Substitutions in a nanobody designed against a Clostridium toxin C-terminal domain-containing protein

Target sequence, possibly one domain of the protein: MKKKLKNKFEKPVRHPIPKIPPEGYLKINQRSRCGQAIYFNKKTKIYITPDVDQHNGGYWKVAYSPDALNSKSTRLGTYNKDLSKRIGD

Starting nanobody (the binder): EVQLVESGGGVVQPGGSLRLSCVASRIDVDSAIMAWYRQTPGNQRDWLATIRYGGSTKYADSVKGRFTVSRDNAKNTVYLQMNSLRPEDTALYYCRDQLRGYWGQGTLVTVSS

Folding the sequences together gives this model.
């Protein structure tokens, strides 16, 4: 639940849940534990799903398997919109 | 856009060693999932090694124990240390940003007597 704050002090910045994956990623017929779409890059074997928590302003959870997306202990991390920067676990 | 520039290739004798470098721009190598591949003529590119956040590494069986991937985050550079080189290691070597699919230009390694 988003806390209502005076605008200039809100952290982190929240953004819309991503609905369009980065280039090379295609939707698969499986969803994350949170019910979000999972996308797969067939060439690199990497799975991503929207980061609904956005604790650090992240866009994507990243992992080597669909099940690994569901826990911060098993995924590769959370990343920004174009996957250029790791935001957190 | 991401730019990856490999260097350090050359001619080396069997049993020798060589260190390849991959300098990245517009991506932080400490955030990325960086990999090394190689390609011989007429064949697909073969995955060799990967390094990711926290320094965790993985290797193909064909190079395990002989090749070591590492990085220097301050120089935004990924390395491939290749030891005990064999003629079959002769190939064009590429680094890759796995998350976004970008390739470098490649650097040639020739292992020959």

The site combined nonpolar strand residues of the target (I46, V62, L76 and Y79) with loop residues, including Y25 and the stretch from D82 to R86. The binder reached it with all three of its complementarity-determining regions (CDRs). All structures and binding effects reported here were computational predictions, not measurements.

Each variant was made from, and compared with, the best design up to that point, called the template. Substitutions were always in the binder, and numbering is sequential along each chain rather than by an antibody scheme.

Q98→W changed a CDR3 glutamine that lay in light contact with target Y25, T44 and I46. Given this substitution, the variant was expected to fall short of the template in binding. It could not be placed reliably on the target. The rigid indole may have been too bulky for a space that accommodated a slender, polar glutamine.

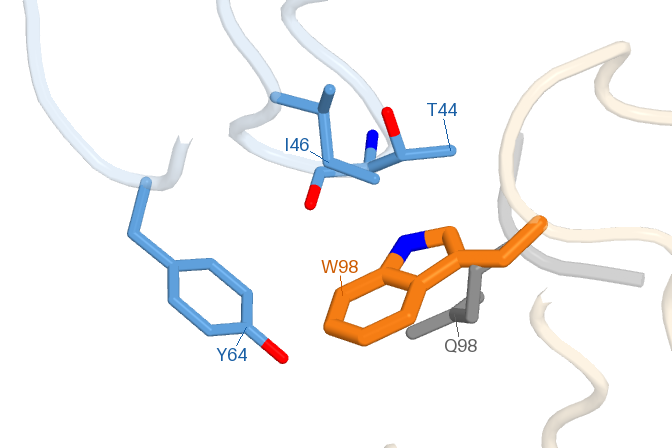
Q98→W near target T44, I46 and Y64, with the old side chain gray, the new one orange and target residues blue. The close-ups each come from a single predicted structure, whose polar contacts are dashed; some don't hold up in repeat predictions, and the text doesn't count them.

Y53→I replaced the CDR2 tyrosine that rested against target R86. The predicted effect on target engagement was a large reduction, and the binding orientation became uncertain. A flat aromatic ring can lie along an arginine and interact with its positive charge, which a branched aliphatic side chain probably could not reproduce.

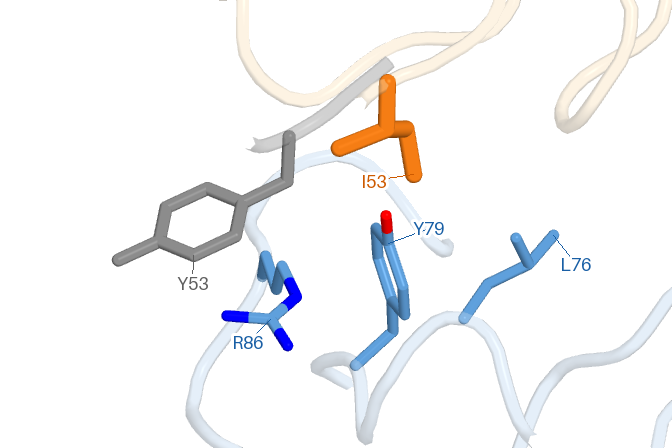
Y53→I with target L76, Y79 and R86.

S31→L altered a CDR1 serine that contacted target K85 and R86, hydrogen-bonding through its backbone to target Y79 and through its side chain to the R86 backbone. Following the substitution, predicted binding was enhanced, and the variant became the template. L31 lay against K85 and formed a backbone-to-backbone hydrogen bond with R86. Binder I33 gained contact with Y79, while binder R100 lost a hydrogen bond to the target D82 backbone. Leucine plausibly suited the hydrocarbon stem of the lysine, with the main chain taking over the bonding to R86.

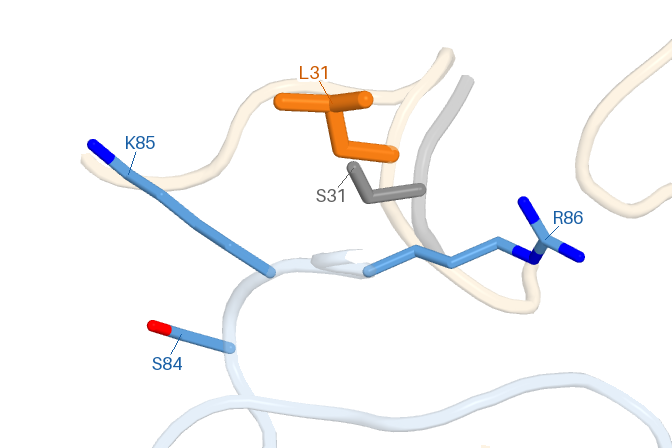
S31→L with target S84, K85 and R86.

R52→E reversed the charge of a CDR2 residue that leaned on target L76. After this change the binder was predicted to bind more tightly, and E52 was carried forward with L31. The glutamate kept the L76 contact, and both touched and hydrogen-bonded to target Y64. Binder K58 also settled against Y64, and binder R96 bonded to the target K43 backbone. A carboxylate is a good acceptor for a tyrosine hydroxyl, and removing a positive charge may also have eased repulsion from this lysine-rich target.

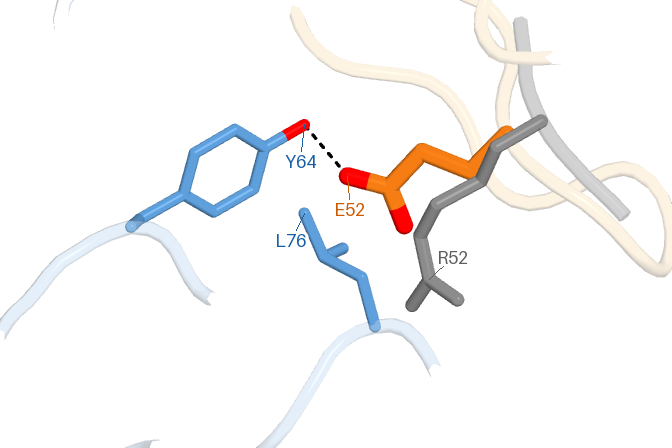
R52→E with target Y64 and L76.

I27→W enlarged a CDR1 residue that only grazed target S84. The variant was expected to bind less well than the template. W27 merely brushed target K85. Binder D30 gained a salt bridge with K85 and a backbone-to-backbone hydrogen bond with S84, but binder L31 lost its hold on K85 and R86, and binder I33 left target Y79. The substitution seemed to shift CDR1, trading established contacts for less useful ones.

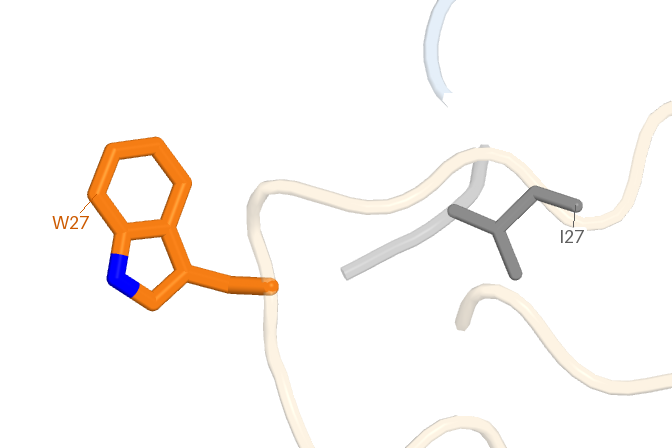
I27→W, with the earlier binder superimposed on the new pose and no target residue near enough to draw.

I33→V shortened a CDR1 side chain that sat against target L76 and Y79. The computed effect on engagement was an improvement, and V33 joined L31 and E52 in the template. The valine made only light contact with target Y64, L76 and Y79, so the contacts did not explain the gain. One possibility was that the smaller residue let its neighbors seat more comfortably.

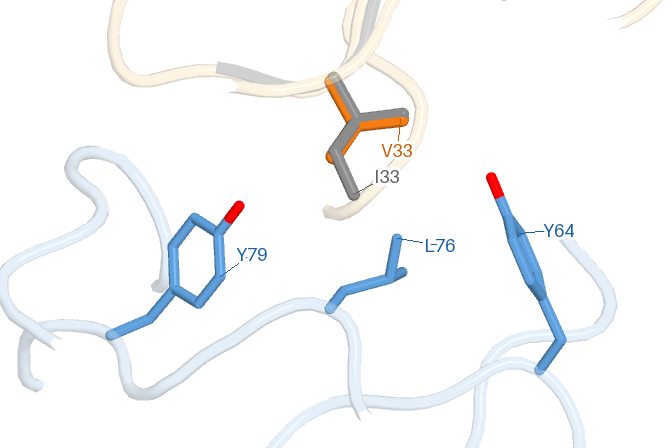
I33→V with target Y64, L76 and Y79.

K58→G removed the CDR2 side chain that lay against target Y64. Following this substitution, modelled binding was reduced, and the template was retained. G58 made no persistent contact with the target. The lysine had probably helped by covering the tyrosine ring, although the added flexibility of glycine could also have carried a cost.

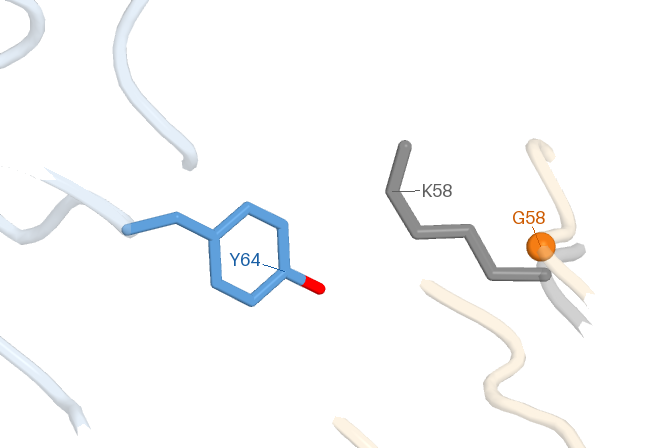
K58→G with target Y64.

T50→Q lengthened a CDR2 residue in marginal contact with target Y64. After the change, the binder was predicted to bind far more loosely, and no dependable arrangement of the complex emerged. Glutamine may have crowded the region around Y64, or threonine may have been needed to support the binder's own strand.

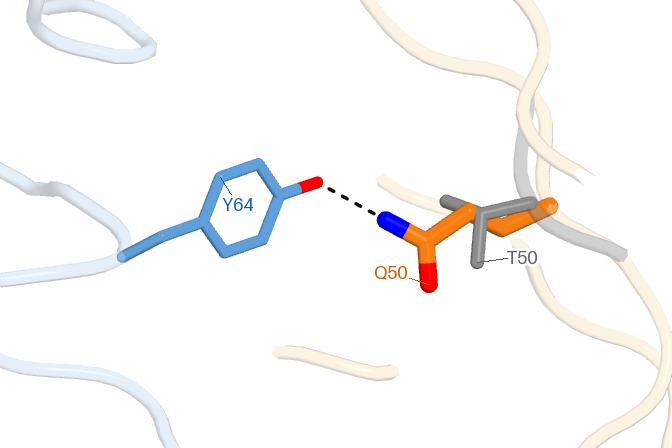
T50→Q with target Y64.

L31→P replaced the leucine that contacted target K85 and paired with the R86 backbone. Given proline here, the variant was expected to fall far short of the template. P31 touched R86 and bonded through its backbone to target Y79, but the K85 contact and the main-chain pairing were gone, as was a hydrogen bond that binder Q98 made to the target T44 backbone in the template. Proline lacks an amide hydrogen and restricts the backbone, either of which could have prevented the pairing.

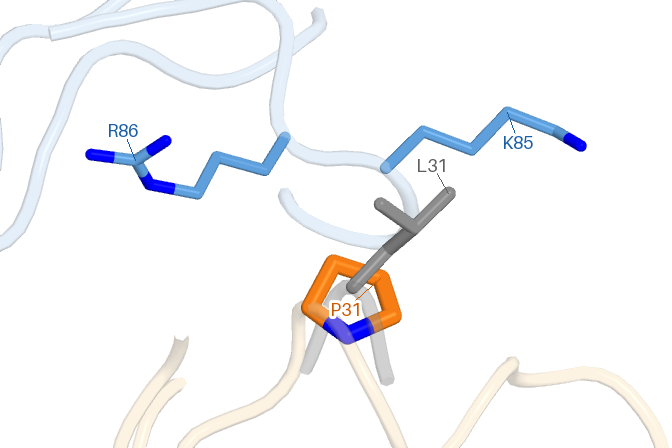
L31→P with target K85 and R86.

Y53→Q put a polar amide in place of the ring that lay against target R86. Predicted engagement was greatly reduced, and the position of the binder was poorly defined. Hydrogen-bonding capacity apparently did not compensate for losing the broad face of the tyrosine.

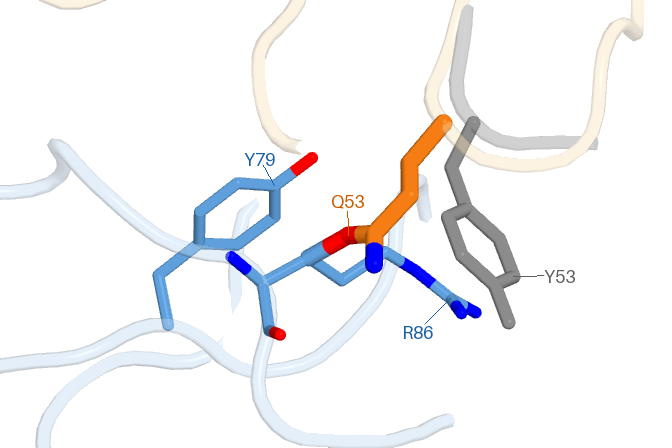
Y53→Q with target Y79 and R86.

Y53→N placed a shorter amide at the same contact with target R86. Following this substitution, computed binding was much weaker, again without a trustworthy model of the complex. The similar results for isoleucine, glutamine and asparagine suggested that the ring mattered more than polarity or hydrophobicity alone, although no other aromatic residue was tested here.

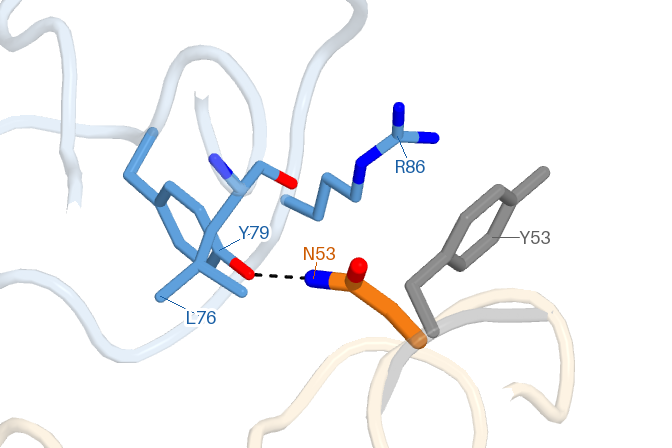
Y53→N with target L76, Y79 and R86.

L99→F changed the CDR3 leucine that nestled among target I46, V62, Y79 and L83 while its backbone hydrogen-bonded to target Y25. With phenylalanine, the binder was predicted to bind far less tightly and could not be positioned with confidence. Since the side chain remained nonpolar, the likely problem was fit: the pocket appeared to suit a compact, branched residue better than a larger, flat ring.

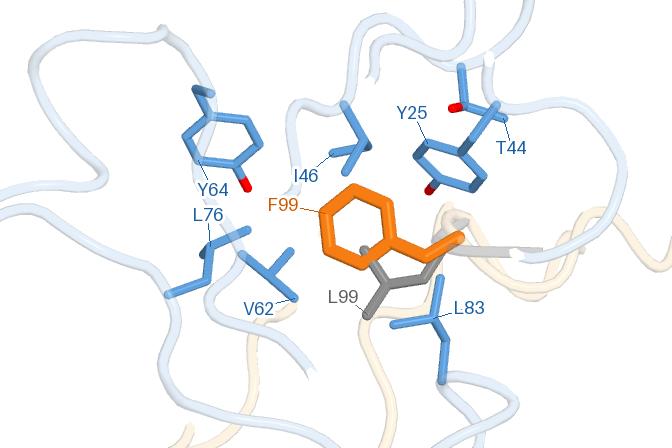
L99→F, superimposed on the template's pose, with target residues including I46, V62 and L83.

I27→R introduced a charge at the CDR1 position that lightly touched target S84. The variant was expected to be far inferior to the template in binding. R27 had no lasting target contact, and binder R100 gained contact with target D82, including a hydrogen bond to its backbone. These changes did not account for the loss. Taken with the tryptophan result, it suggested that isoleucine helped to maintain the shape of CDR1.

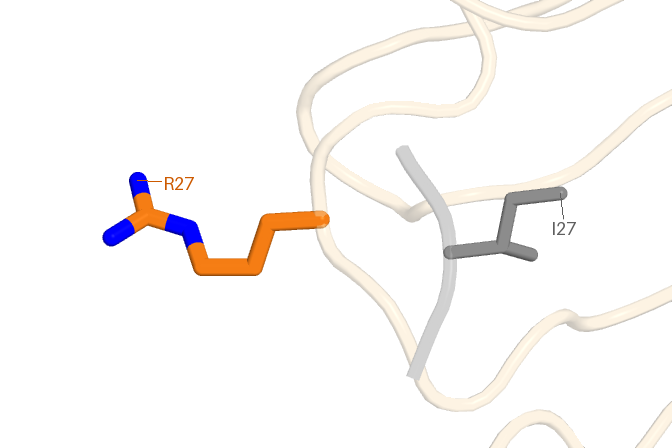
I27→R, with the earlier binder superimposed on the new pose and no target residue near enough to draw.

L99→R exchanged the leucine enclosed by target I46, V62, Y79 and L83 for a long, basic residue. The modelled effect on engagement was a severe reduction, and no reliable binding mode was found. The pocket was probably too small and too nonpolar for a guanidinium group.

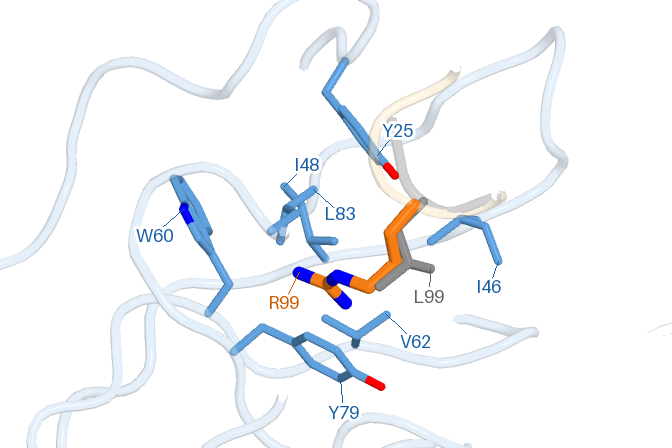
L99→R, superimposed on the template's pose, with target residues including I46, W60, V62 and Y79.

L99→D substituted a short acid for the leucine in that same target pocket. Following the change, predicted binding dropped sharply, and the placement of the binder was unresolved. Aspartate resembles leucine in its branching, so the likely cost lay in stripping water from a carboxylate while giving up hydrophobic contact.

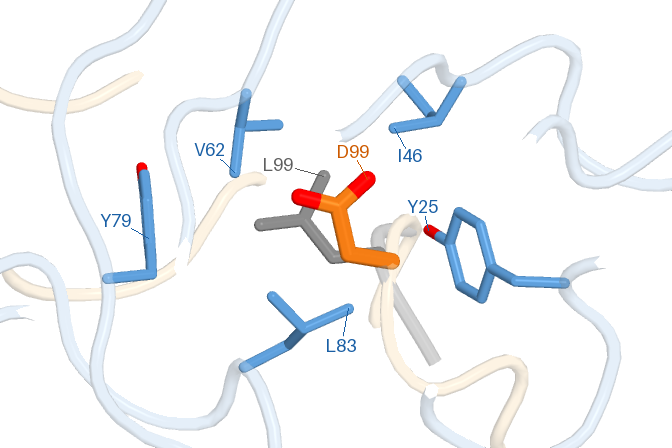
L99→D, superimposed on the template's pose, with target Y25, I46, V62, Y79 and L83.

R100→N replaced a CDR3 arginine that, in the template, formed a salt bridge with target D82 and ran along target L83 and S84. After the substitution, the binder was predicted to bind more loosely. N100 hydrogen-bonded to the D82 backbone but kept neither the salt bridge nor the other contacts. The charge and the reach of arginine probably both contributed.

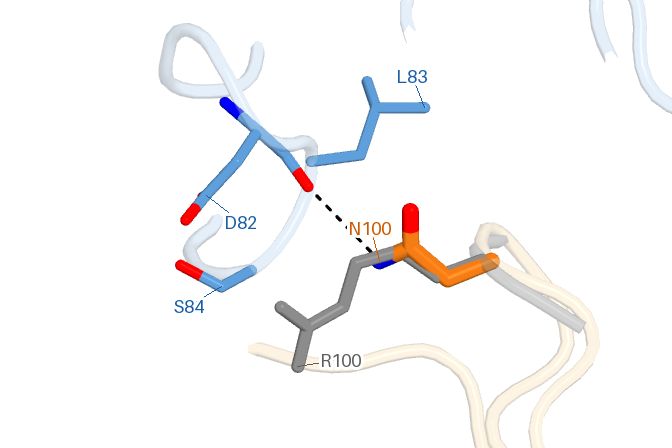
R100→N with target D82, L83 and S84.

L99→K placed a flexible, basic side chain where leucine had contacted target I46, V62, Y79 and L83. Given lysine, the variant was expected to fall far below the template in binding, and its orientation on the target was indeterminate. The hydrocarbon stem apparently could not offset the burial of a charged tip, consistent with a pocket selective for both shape and nonpolar character.

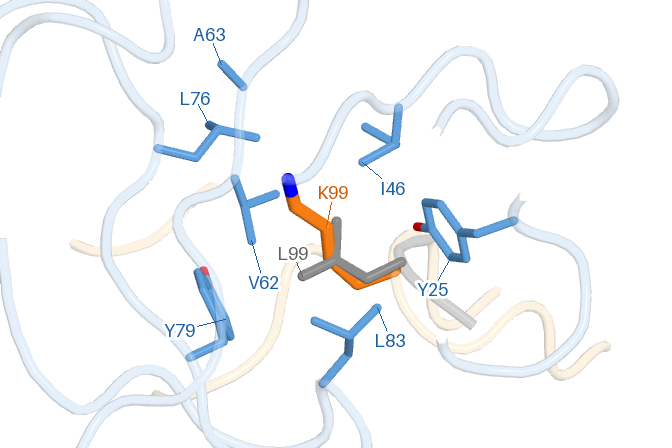
L99→K, superimposed on the template's pose, with target residues including I46, V62, L76 and L83.

The best design overall carried S31→L + R52→E + I33→V. It was predicted to bind far better than the starting nanobody, and its interface was modelled with confidence.

Final sequence: EVQLVESGGGVVQPGGSLRLSCVASRIDVDLAVMAWYRQTPGNQRDWLATIEYGGSTKYADSVKGRFTVSRDNAKNTVYLQMNSLRPEDTALYYCRDQLRGYWGQGTLVTVSS

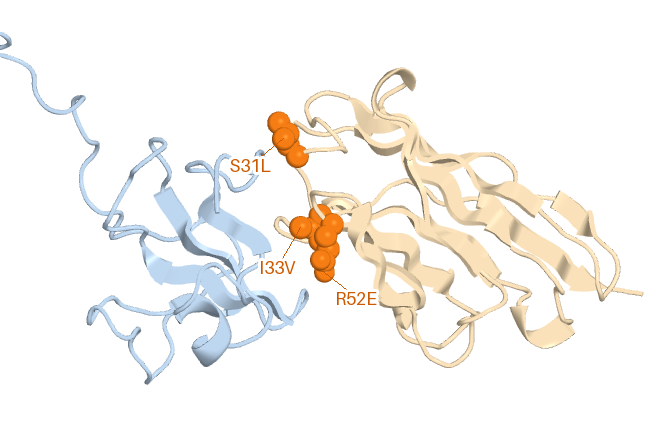
The final complex, with the target pale blue, the binder pale orange and the side chains that differ from the start as orange spheres.

The predictions favored an interface anchored by two binder residues: a leucine at 99, filling the pocket of target I46, V62, Y79 and L83 with its backbone bonded to Y25, and a tyrosine ring at 53 against target R86. Around them, they favored leucine at binder position 31, covering target K85 and pairing with the R86 backbone; glutamate at 52 and lysine at 58, both engaging target Y64; and arginine at 100, reaching target D82. Binder R96 and Q98 added hydrogen bonds to the target backbone at K43 and T44, respectively. Lightly contacting binder positions also mattered, with valine preferred at 33, threonine at 50 and isoleucine at 27.

The predictions disfavored charge or aromatic bulk at binder position 99, loss of the ring at 53, proline at 31, larger side chains at 27, 50 and 98, and shortened ones at 58 and 100.